User: What chemical problem does a minibinder face on this DinB-like domain-containing protein from Deinococcus?

Target sequence: MNSALDAHQYPIGKIVLPERRDAQAVREYAEGLGVGVAQVRTAVTGLTEPQLASTYRPDSFTVRQLVHHIADAHEQGLMRFRWGLTDDHPVIVPMNQVTWASLADYALPPDVSLRLLEAVNERWMALLVGLDTNALSRTLRHPQEGEQDLWRLLAKHEWHIRHHLAHIRLALSAARDIGTFSADGQEAGTG

Starting binder, 63 residues: GFDDYTTDELEEIIEALVVKLRAGEELSEEEVELVDAFGGSSRGETNLNMVAFKALKRYRAAQ

Modelled complex:
Amino acid sequence: MNSALDAHQYPIGKIVLPERRDAQAVREYAEGLGVGVAQVRTAVTGLTEPQLASTYRPDSFTVRQLVHHIADAHEQGLMRFRWGLTDDHPVIVPMNQVTWASLADYALPPDVSLRLLEAVNERWMALLVGLDTNALSRTLRHPQEGEQDLWRLLAKHEWHIRHHLAHIRLALSAARDIGTFSADGQEAGTG
Amino acid sequence: GFDDYTTDELEEIIEALVVKLRAGEELSEEEVELVDAFGGSSRGETNLNMVAFKALKRYRAAQ
């Protein structure tokens, strides 16, 4: 059966689970997370209210909502990682992204969640320093998806930031195509 | 039902149903239930849940 998926749903493709499970792989995921977090801030710094309200497809999250969602997901990822390190096969609570996005704090300026995202990531990186890679084989139980190890959790959150960063970029590109003009009314290729 | 599909299968099915909903096509009761369950769930790696939720809400408001 051919896919009916909108081309904008998986702009960087689906997650690829880790093939290598050594200390170098951990460092690569940590670097990817740091780069991704920095790129989210860069992408949304200085945006106007109309740009923050832009979507990457009809009825998707807006850019503002995507920033808050990335921070929510990262906070959940850190807490699940911590429980995975400390508890025996903990059961995790799924996050309902739709109902969370309807809460009042999703109207806040993106910088609130950018600061949260950065602080959460700093704490997560500290947990990875010198971590015995055997600890990443510890597992969590997702009520609907089953058993997942901390390797998958780490890989998922590195991909998830890049995934939603691509959505932010698509939304901003679409907003530019619909009606955003440069100050001189031209789209020059050089700066 | 809903629990018998992989997440990948669900997302493909839901995309096709959202297209029908937006075109004003009538869905069966089973199809409506599937869209409703997906929109209220935490399944998937995208915000297709929000897309499904809003598309179904509009469809129901037009009844």

Reply: The site mixes greasy and polar groups. The target's Phe61 and Val98 offer nonpolar surface, Arg57 and Asp59 put opposite charges on one loop, and nearby glutamines and histidines can hydrogen bond. A binder must cover the first without stranding the rest. All structures and binding effects here are computed, not measured.

User: How does the binder mutant Asp8Asn/Asn49Thr/Met50Gln compare with the start?

Reply: It is predicted to be very damaging, with no reliable bound structure. The swaps remove Asp8's salt bridge to target Lys14 and alter the third helix, where Asn49 hydrogen bonds to target Gln97 and Met50 rests on target Phe61 and Val98. Polar glutamine may suit that greasy patch poorly.

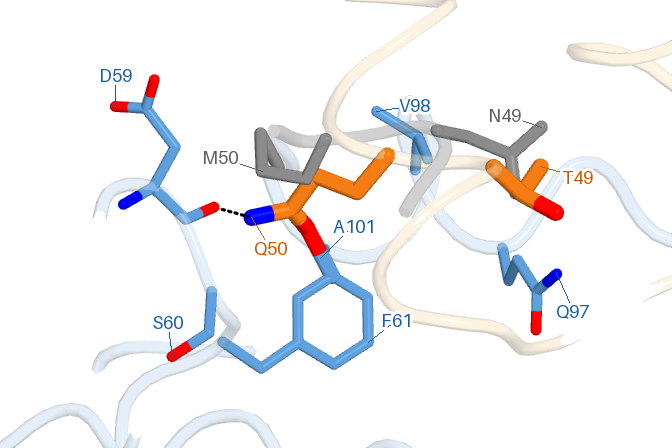
Met50Gln and Asn49Thr near target Phe61, Gln97 and Val98, with old side chains gray, new ones orange and target residues blue. Here and below, any dashes link polar atoms that lie close in one sampled model; the text counts only contacts that most of the models share.

User: What about Glu15Asn/Asn47Met/Phe53Ile?

Reply: Predicted affinity is much lower, and the binder's placement is uncertain. Glu15 pairs with target Arg57, Asn47 hydrogen bonds to target Tyr56, and Phe53 lies against target Val98. Losing the charge, the amide or the ring could each matter.

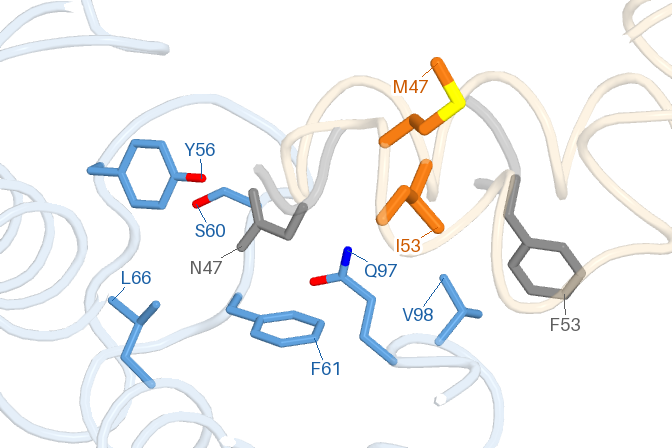
Asn47Met and Phe53Ile, overlaid on the earlier pose, near target Tyr56, Phe61 and Val98.

User: And Glu12Lys/Phe53Tyr?

Reply: The calculation strongly favors it, making this the best design so far. In the first helix, Glu12 touches target Ser3, whereas lysine finds no lasting partner. Tyr53 keeps the ring against target Val98. Elsewhere, binder Ser42 gains a hydrogen bond to target Gln144, and binder Glu45 leaves target Glu145 and Lys156 for Gln9 and Tyr10. That rearrangement may help, but the swaps' own contacts don't explain the gain.

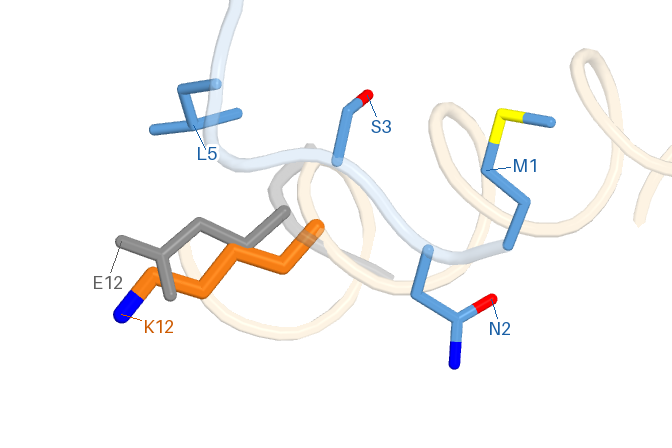
Glu12Lys beside target Met1, Asn2, Ser3 and Leu5.

User: Building on that, what does Arg43Asn/Asn49Leu/Lys54Asn do?

Reply: It is strongly disfavored, and no dependable complex emerges. Arg43, in the binder's loop, only grazes target Gln144, while Lys54 lies against target Asp59. Leucine cannot reproduce Asn49's hydrogen bond to target Gln97, a plausible cost alongside the lost positive charges.

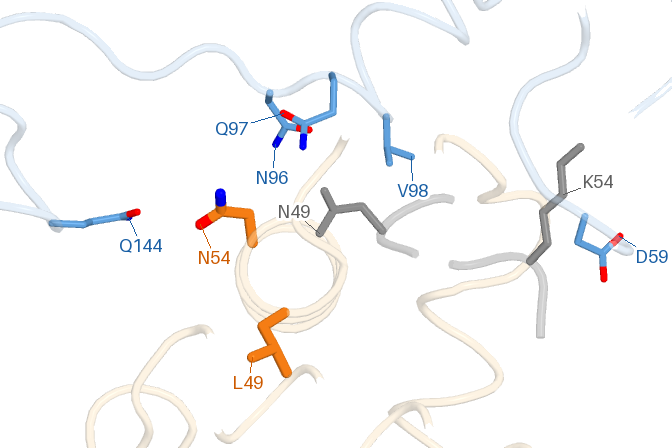
Asn49Leu and Lys54Asn, overlaid on the earlier pose, near target Asp59 and Gln97.

User: How does Glu11Met/Glu45Asp/Asn49Ser fare?

Reply: Predicted affinity falls sharply, leaving the binding mode unresolved. Binder Glu11, Glu45 and Asn49 hydrogen bond to target Tyr10, His163 and Gln97, respectively. Methionine is a poor hydrogen bonder, and the shorter aspartate and serine may not reach.

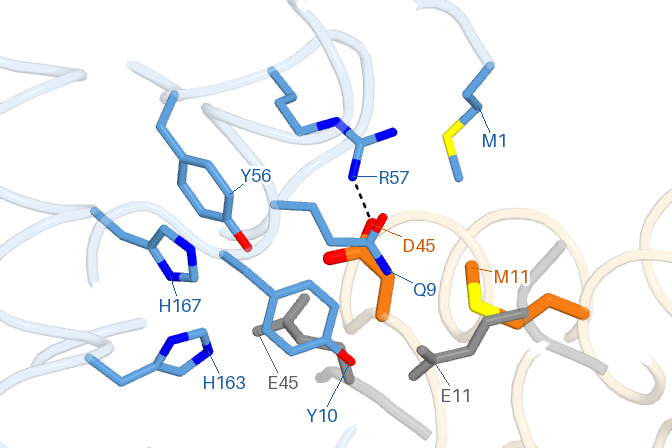
Glu45Asp and Glu11Met near target Gln9, Tyr10 and His163.

User: And Glu11Asp/Glu15Gln/Glu45Trp?

Reply: This mutant is predicted to be severely damaging, without a trustworthy structure. It shortens the side chain reaching target Tyr10, neutralizes the partner of target Arg57, and replaces the acid beside target His163 with a bulky ring. Their effects can't be separated.

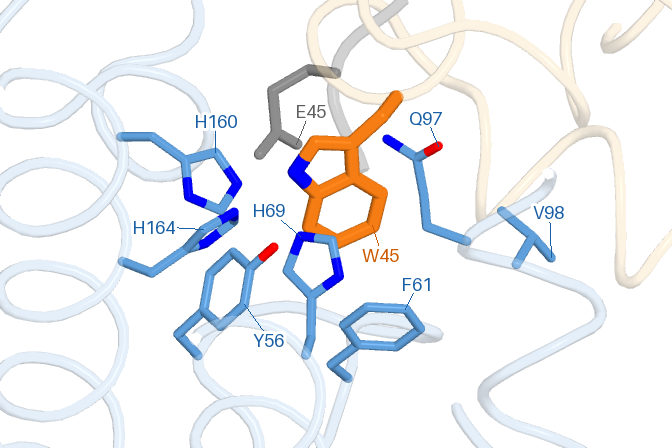
Glu45Trp with target Tyr56, Phe61, His69 and His164.

User: What happens with Thr46Ala/Val51Glu?

Reply: Predicted affinity is far lower. At the start of the third helix, Ala46 still touches target Phe61, His69 and Gln97, but loses threonine's hydrogen bond to His69 and contact with His164. Val51 lies along target Arg57, Asp59 and Ser60. Glutamate there forms a salt bridge with Arg57 but also sits against Asp59, so repulsion and the cost of shedding water may outweigh the pairing.

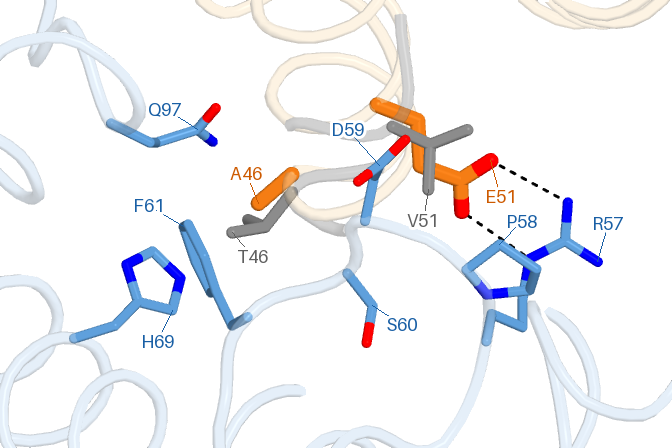
Thr46Ala and Val51Glu near target Arg57, Asp59, Phe61 and His69.

User: What about Glu11Tyr/Lys12Met/Gly39Tyr?

Reply: The calculation weighs heavily against it. Met12 reaches target Met1, and Tyr39, in the second helix, leans on target Val98, which glycine only brushed. However, Tyr11 loses glutamate's hydrogen bond to target Tyr10, and binder Glu45 now bonds to target His163 through its backbone instead of its side chain. The added nonpolar contact apparently doesn't compensate.

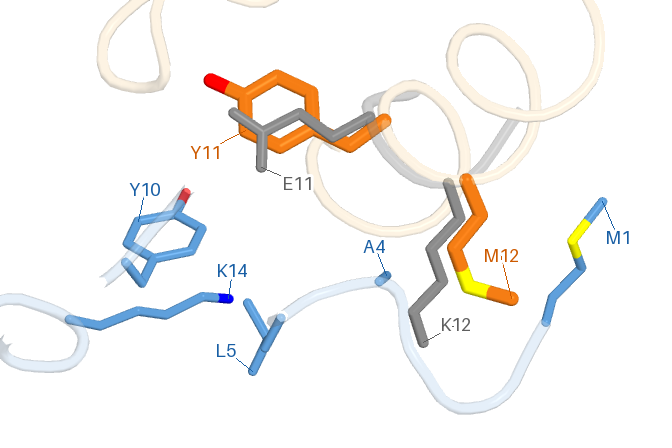
Glu11Tyr and Lys12Met near target Met1, Tyr10 and Lys14.

User: And Glu15Asp/Glu45Ile?

Reply: It is strongly disfavored, and the model cannot place it reliably. Aspartate keeps the charge but may fall short of target Arg57, while isoleucine cannot supply Glu45's hydrogen bond to target His163.

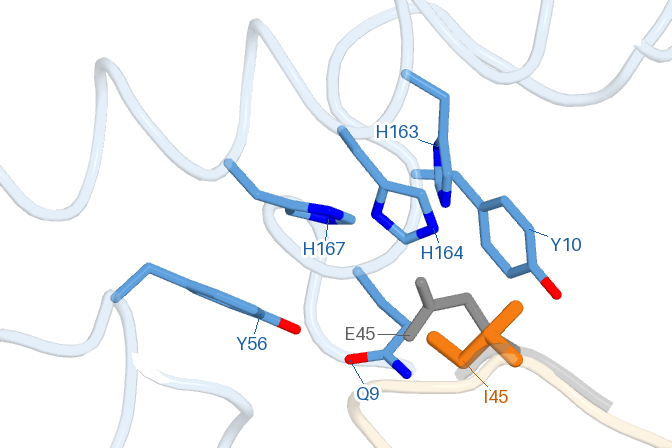
Glu45Ile, overlaid on the earlier pose, near target Gln9, Tyr10 and His163.

User: How about Arg43Trp/Glu45Ile?

Reply: Predicted affinity is lower. Trp43 meets target Gln144 more fully than arginine does, but Ile45 abandons target Gln9, Tyr10 and His163 for Lys156 and Trp159. Binder Ser42 also loses its bond to target Gln144, and binder Thr46 leaves target Phe61 and His69. This suggests Glu45 helps position the loop.

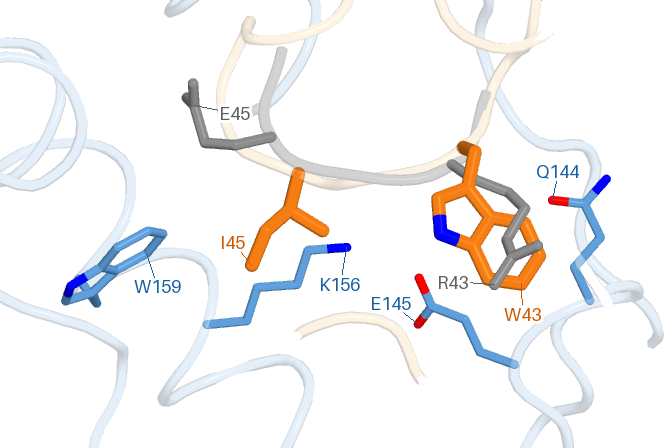
Glu45Ile and Arg43Trp, with the old binder overlaid on the new pose, near target Gln144, Lys156 and Trp159.

User: What does Gly39Ala/Thr46Ala give?

Reply: It is predicted to be advantageous and becomes the best design so far. Ala39, like glycine, only skims target Val98, though alanine generally stabilizes helices. Ala46 stays against target Phe61 and Gln97 without threonine's hydrogen bond to His69. That bond therefore looks dispensable, which makes Val51Glu the likelier cause of the earlier loss with Thr46Ala.

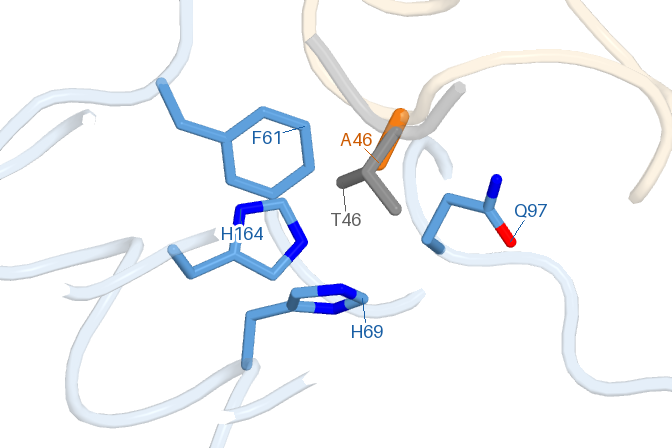
Thr46Ala among target Phe61, His69, Gln97 and His164.

User: From there, what about Arg22Tyr/Gly40His/Val51Ile?

Reply: Predicted affinity is higher, so all three swaps enter the best design so far. In the first helix, Tyr22 keeps arginine's hydrogen bond to the backbone of target Pro58 and trades a salt bridge with Asp59 for a hydrogen bond. It also removes a positive charge near target Arg57, possibly easing repulsion. His40 retains glycine's backbone bond to target Asn96, and Ile51 covers the same residues as valine.

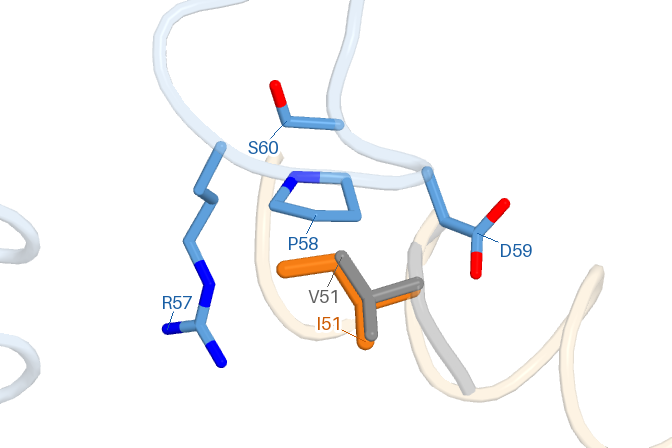
Val51Ile against target Arg57, Pro58, Asp59 and Ser60.

User: And Lys54Ile/Arg58Ser?

Reply: The pair is predicted to be highly damaging, with no credible bound arrangement. On the third helix, Lys54 lies against target Asp59 and Arg58 forms a salt bridge with it. Removing both charges probably leaves that acid poorly compensated.

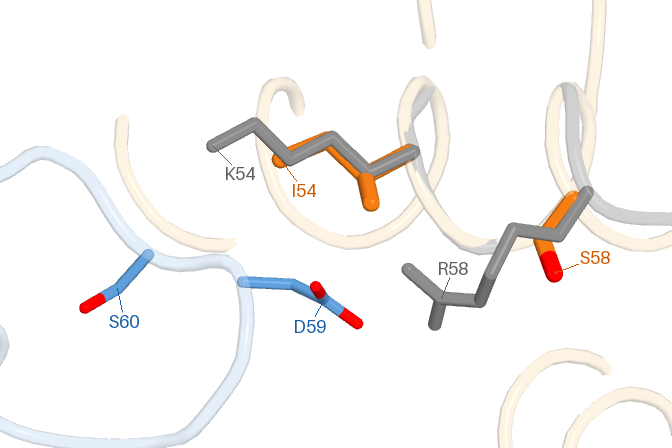
Lys54Ile and Arg58Ser, overlaid on the earlier pose, near target Asp59 and Ser60.

User: What about Asp8Asn/Ile51Val?

Reply: It is predicted to be tolerated, with essentially no change, and is not carried forward. Asn8 gives up the salt bridge to target Lys14. Val51 keeps isoleucine's contacts and adds a backbone hydrogen bond with target Asp59. Unless these effects cancel, the salt bridge matters little and either branched side chain serves.

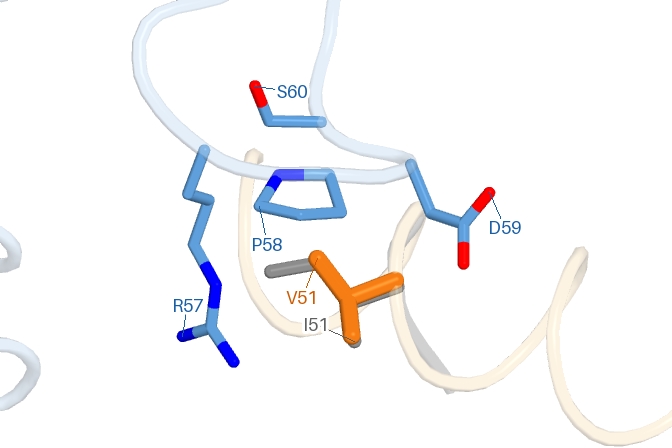
Ile51Val beside target Arg57, Asp59 and Ser60.

User: How does Leu48Tyr/Met50Phe do?

Reply: The calculation disfavors it by a wide margin. Tyr48 presses on target Gln9, which leucine scarcely reaches, while binder Glu45 loses its contact there. Phe50 keeps methionine's contacts with target Ser60, Phe61 and Val98 and adds Gln65. The rigid rings may crowd the interface, though the contacts don't establish this.

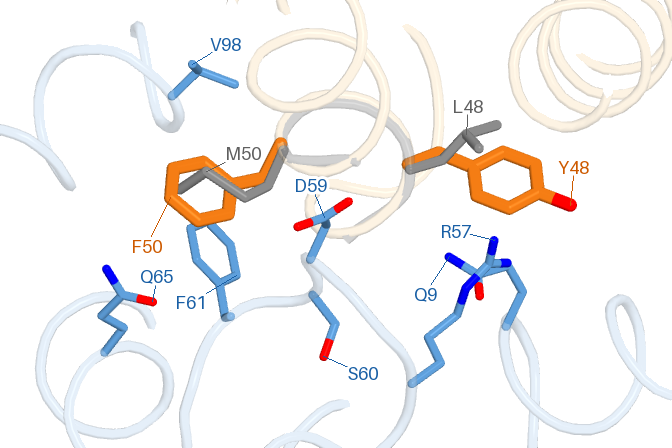
Met50Phe and Leu48Tyr near target Gln9, Phe61, Gln65 and Val98.

User: And Glu45Gln/Ile51Asp/Lys54Tyr?

Reply: Predicted affinity is much lower, with no well-defined complex. Gln45 neutralizes the partner of target His163. Beside target Asp59, the other swaps replace a nonpolar side chain with an acid and remove a positive charge, plausibly causing repulsion.

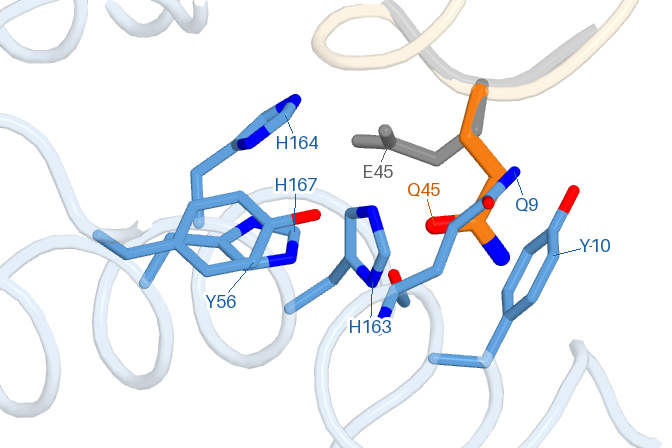
Glu45Gln, overlaid on the earlier pose, near target Gln9, Tyr10 and His163.

User: Which design comes out best overall?

Reply: The one carrying Glu12Lys/Arg22Tyr/Gly39Ala/Gly40His/Thr46Ala/Val51Ile/Phe53Tyr. Its predicted affinity is far higher than the start's, and its interface is modelled with confidence.

Final sequence: GFDDYTTDELEKIIEALVVKLYAGEELSEEEVELVDAFAHSSRGEANLNMIAYKALKRYRAAQ

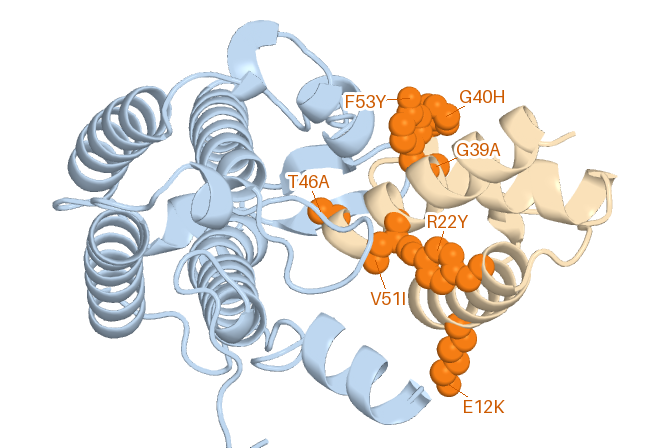
The final complex, with the target pale blue, the binder pale orange and side chains that differ from the start as orange spheres.

User: So what does this target want from a binder?

Reply: The predictions favor an interface carried by the binder's third helix and the loop before it, though grouped swaps make each position's role an inference. For nonpolar contact, they favor small Ala46 against target Phe61, flexible Met50 across Phe61 and Val98, Tyr53 on Val98, and valine or isoleucine at binder position 51 along the Arg57–Ser60 loop.

Around these, they favor polar partners: binder Glu11 for target Tyr10, Glu45 for His163, Asn47 for His167 and the Phe61 backbone, and Asn49 for Gln97. Target Asp59 is best met by binder Lys54 and Arg58, with neutral Tyr22 alongside.

The calculation disfavors mutants that put an acid at binder position 51, strip the positive charges facing target Asp59, add rings at binder positions 48 and 50 together, or replace binder Glu11, Glu15, Glu45 or Asn49, even with similar side chains.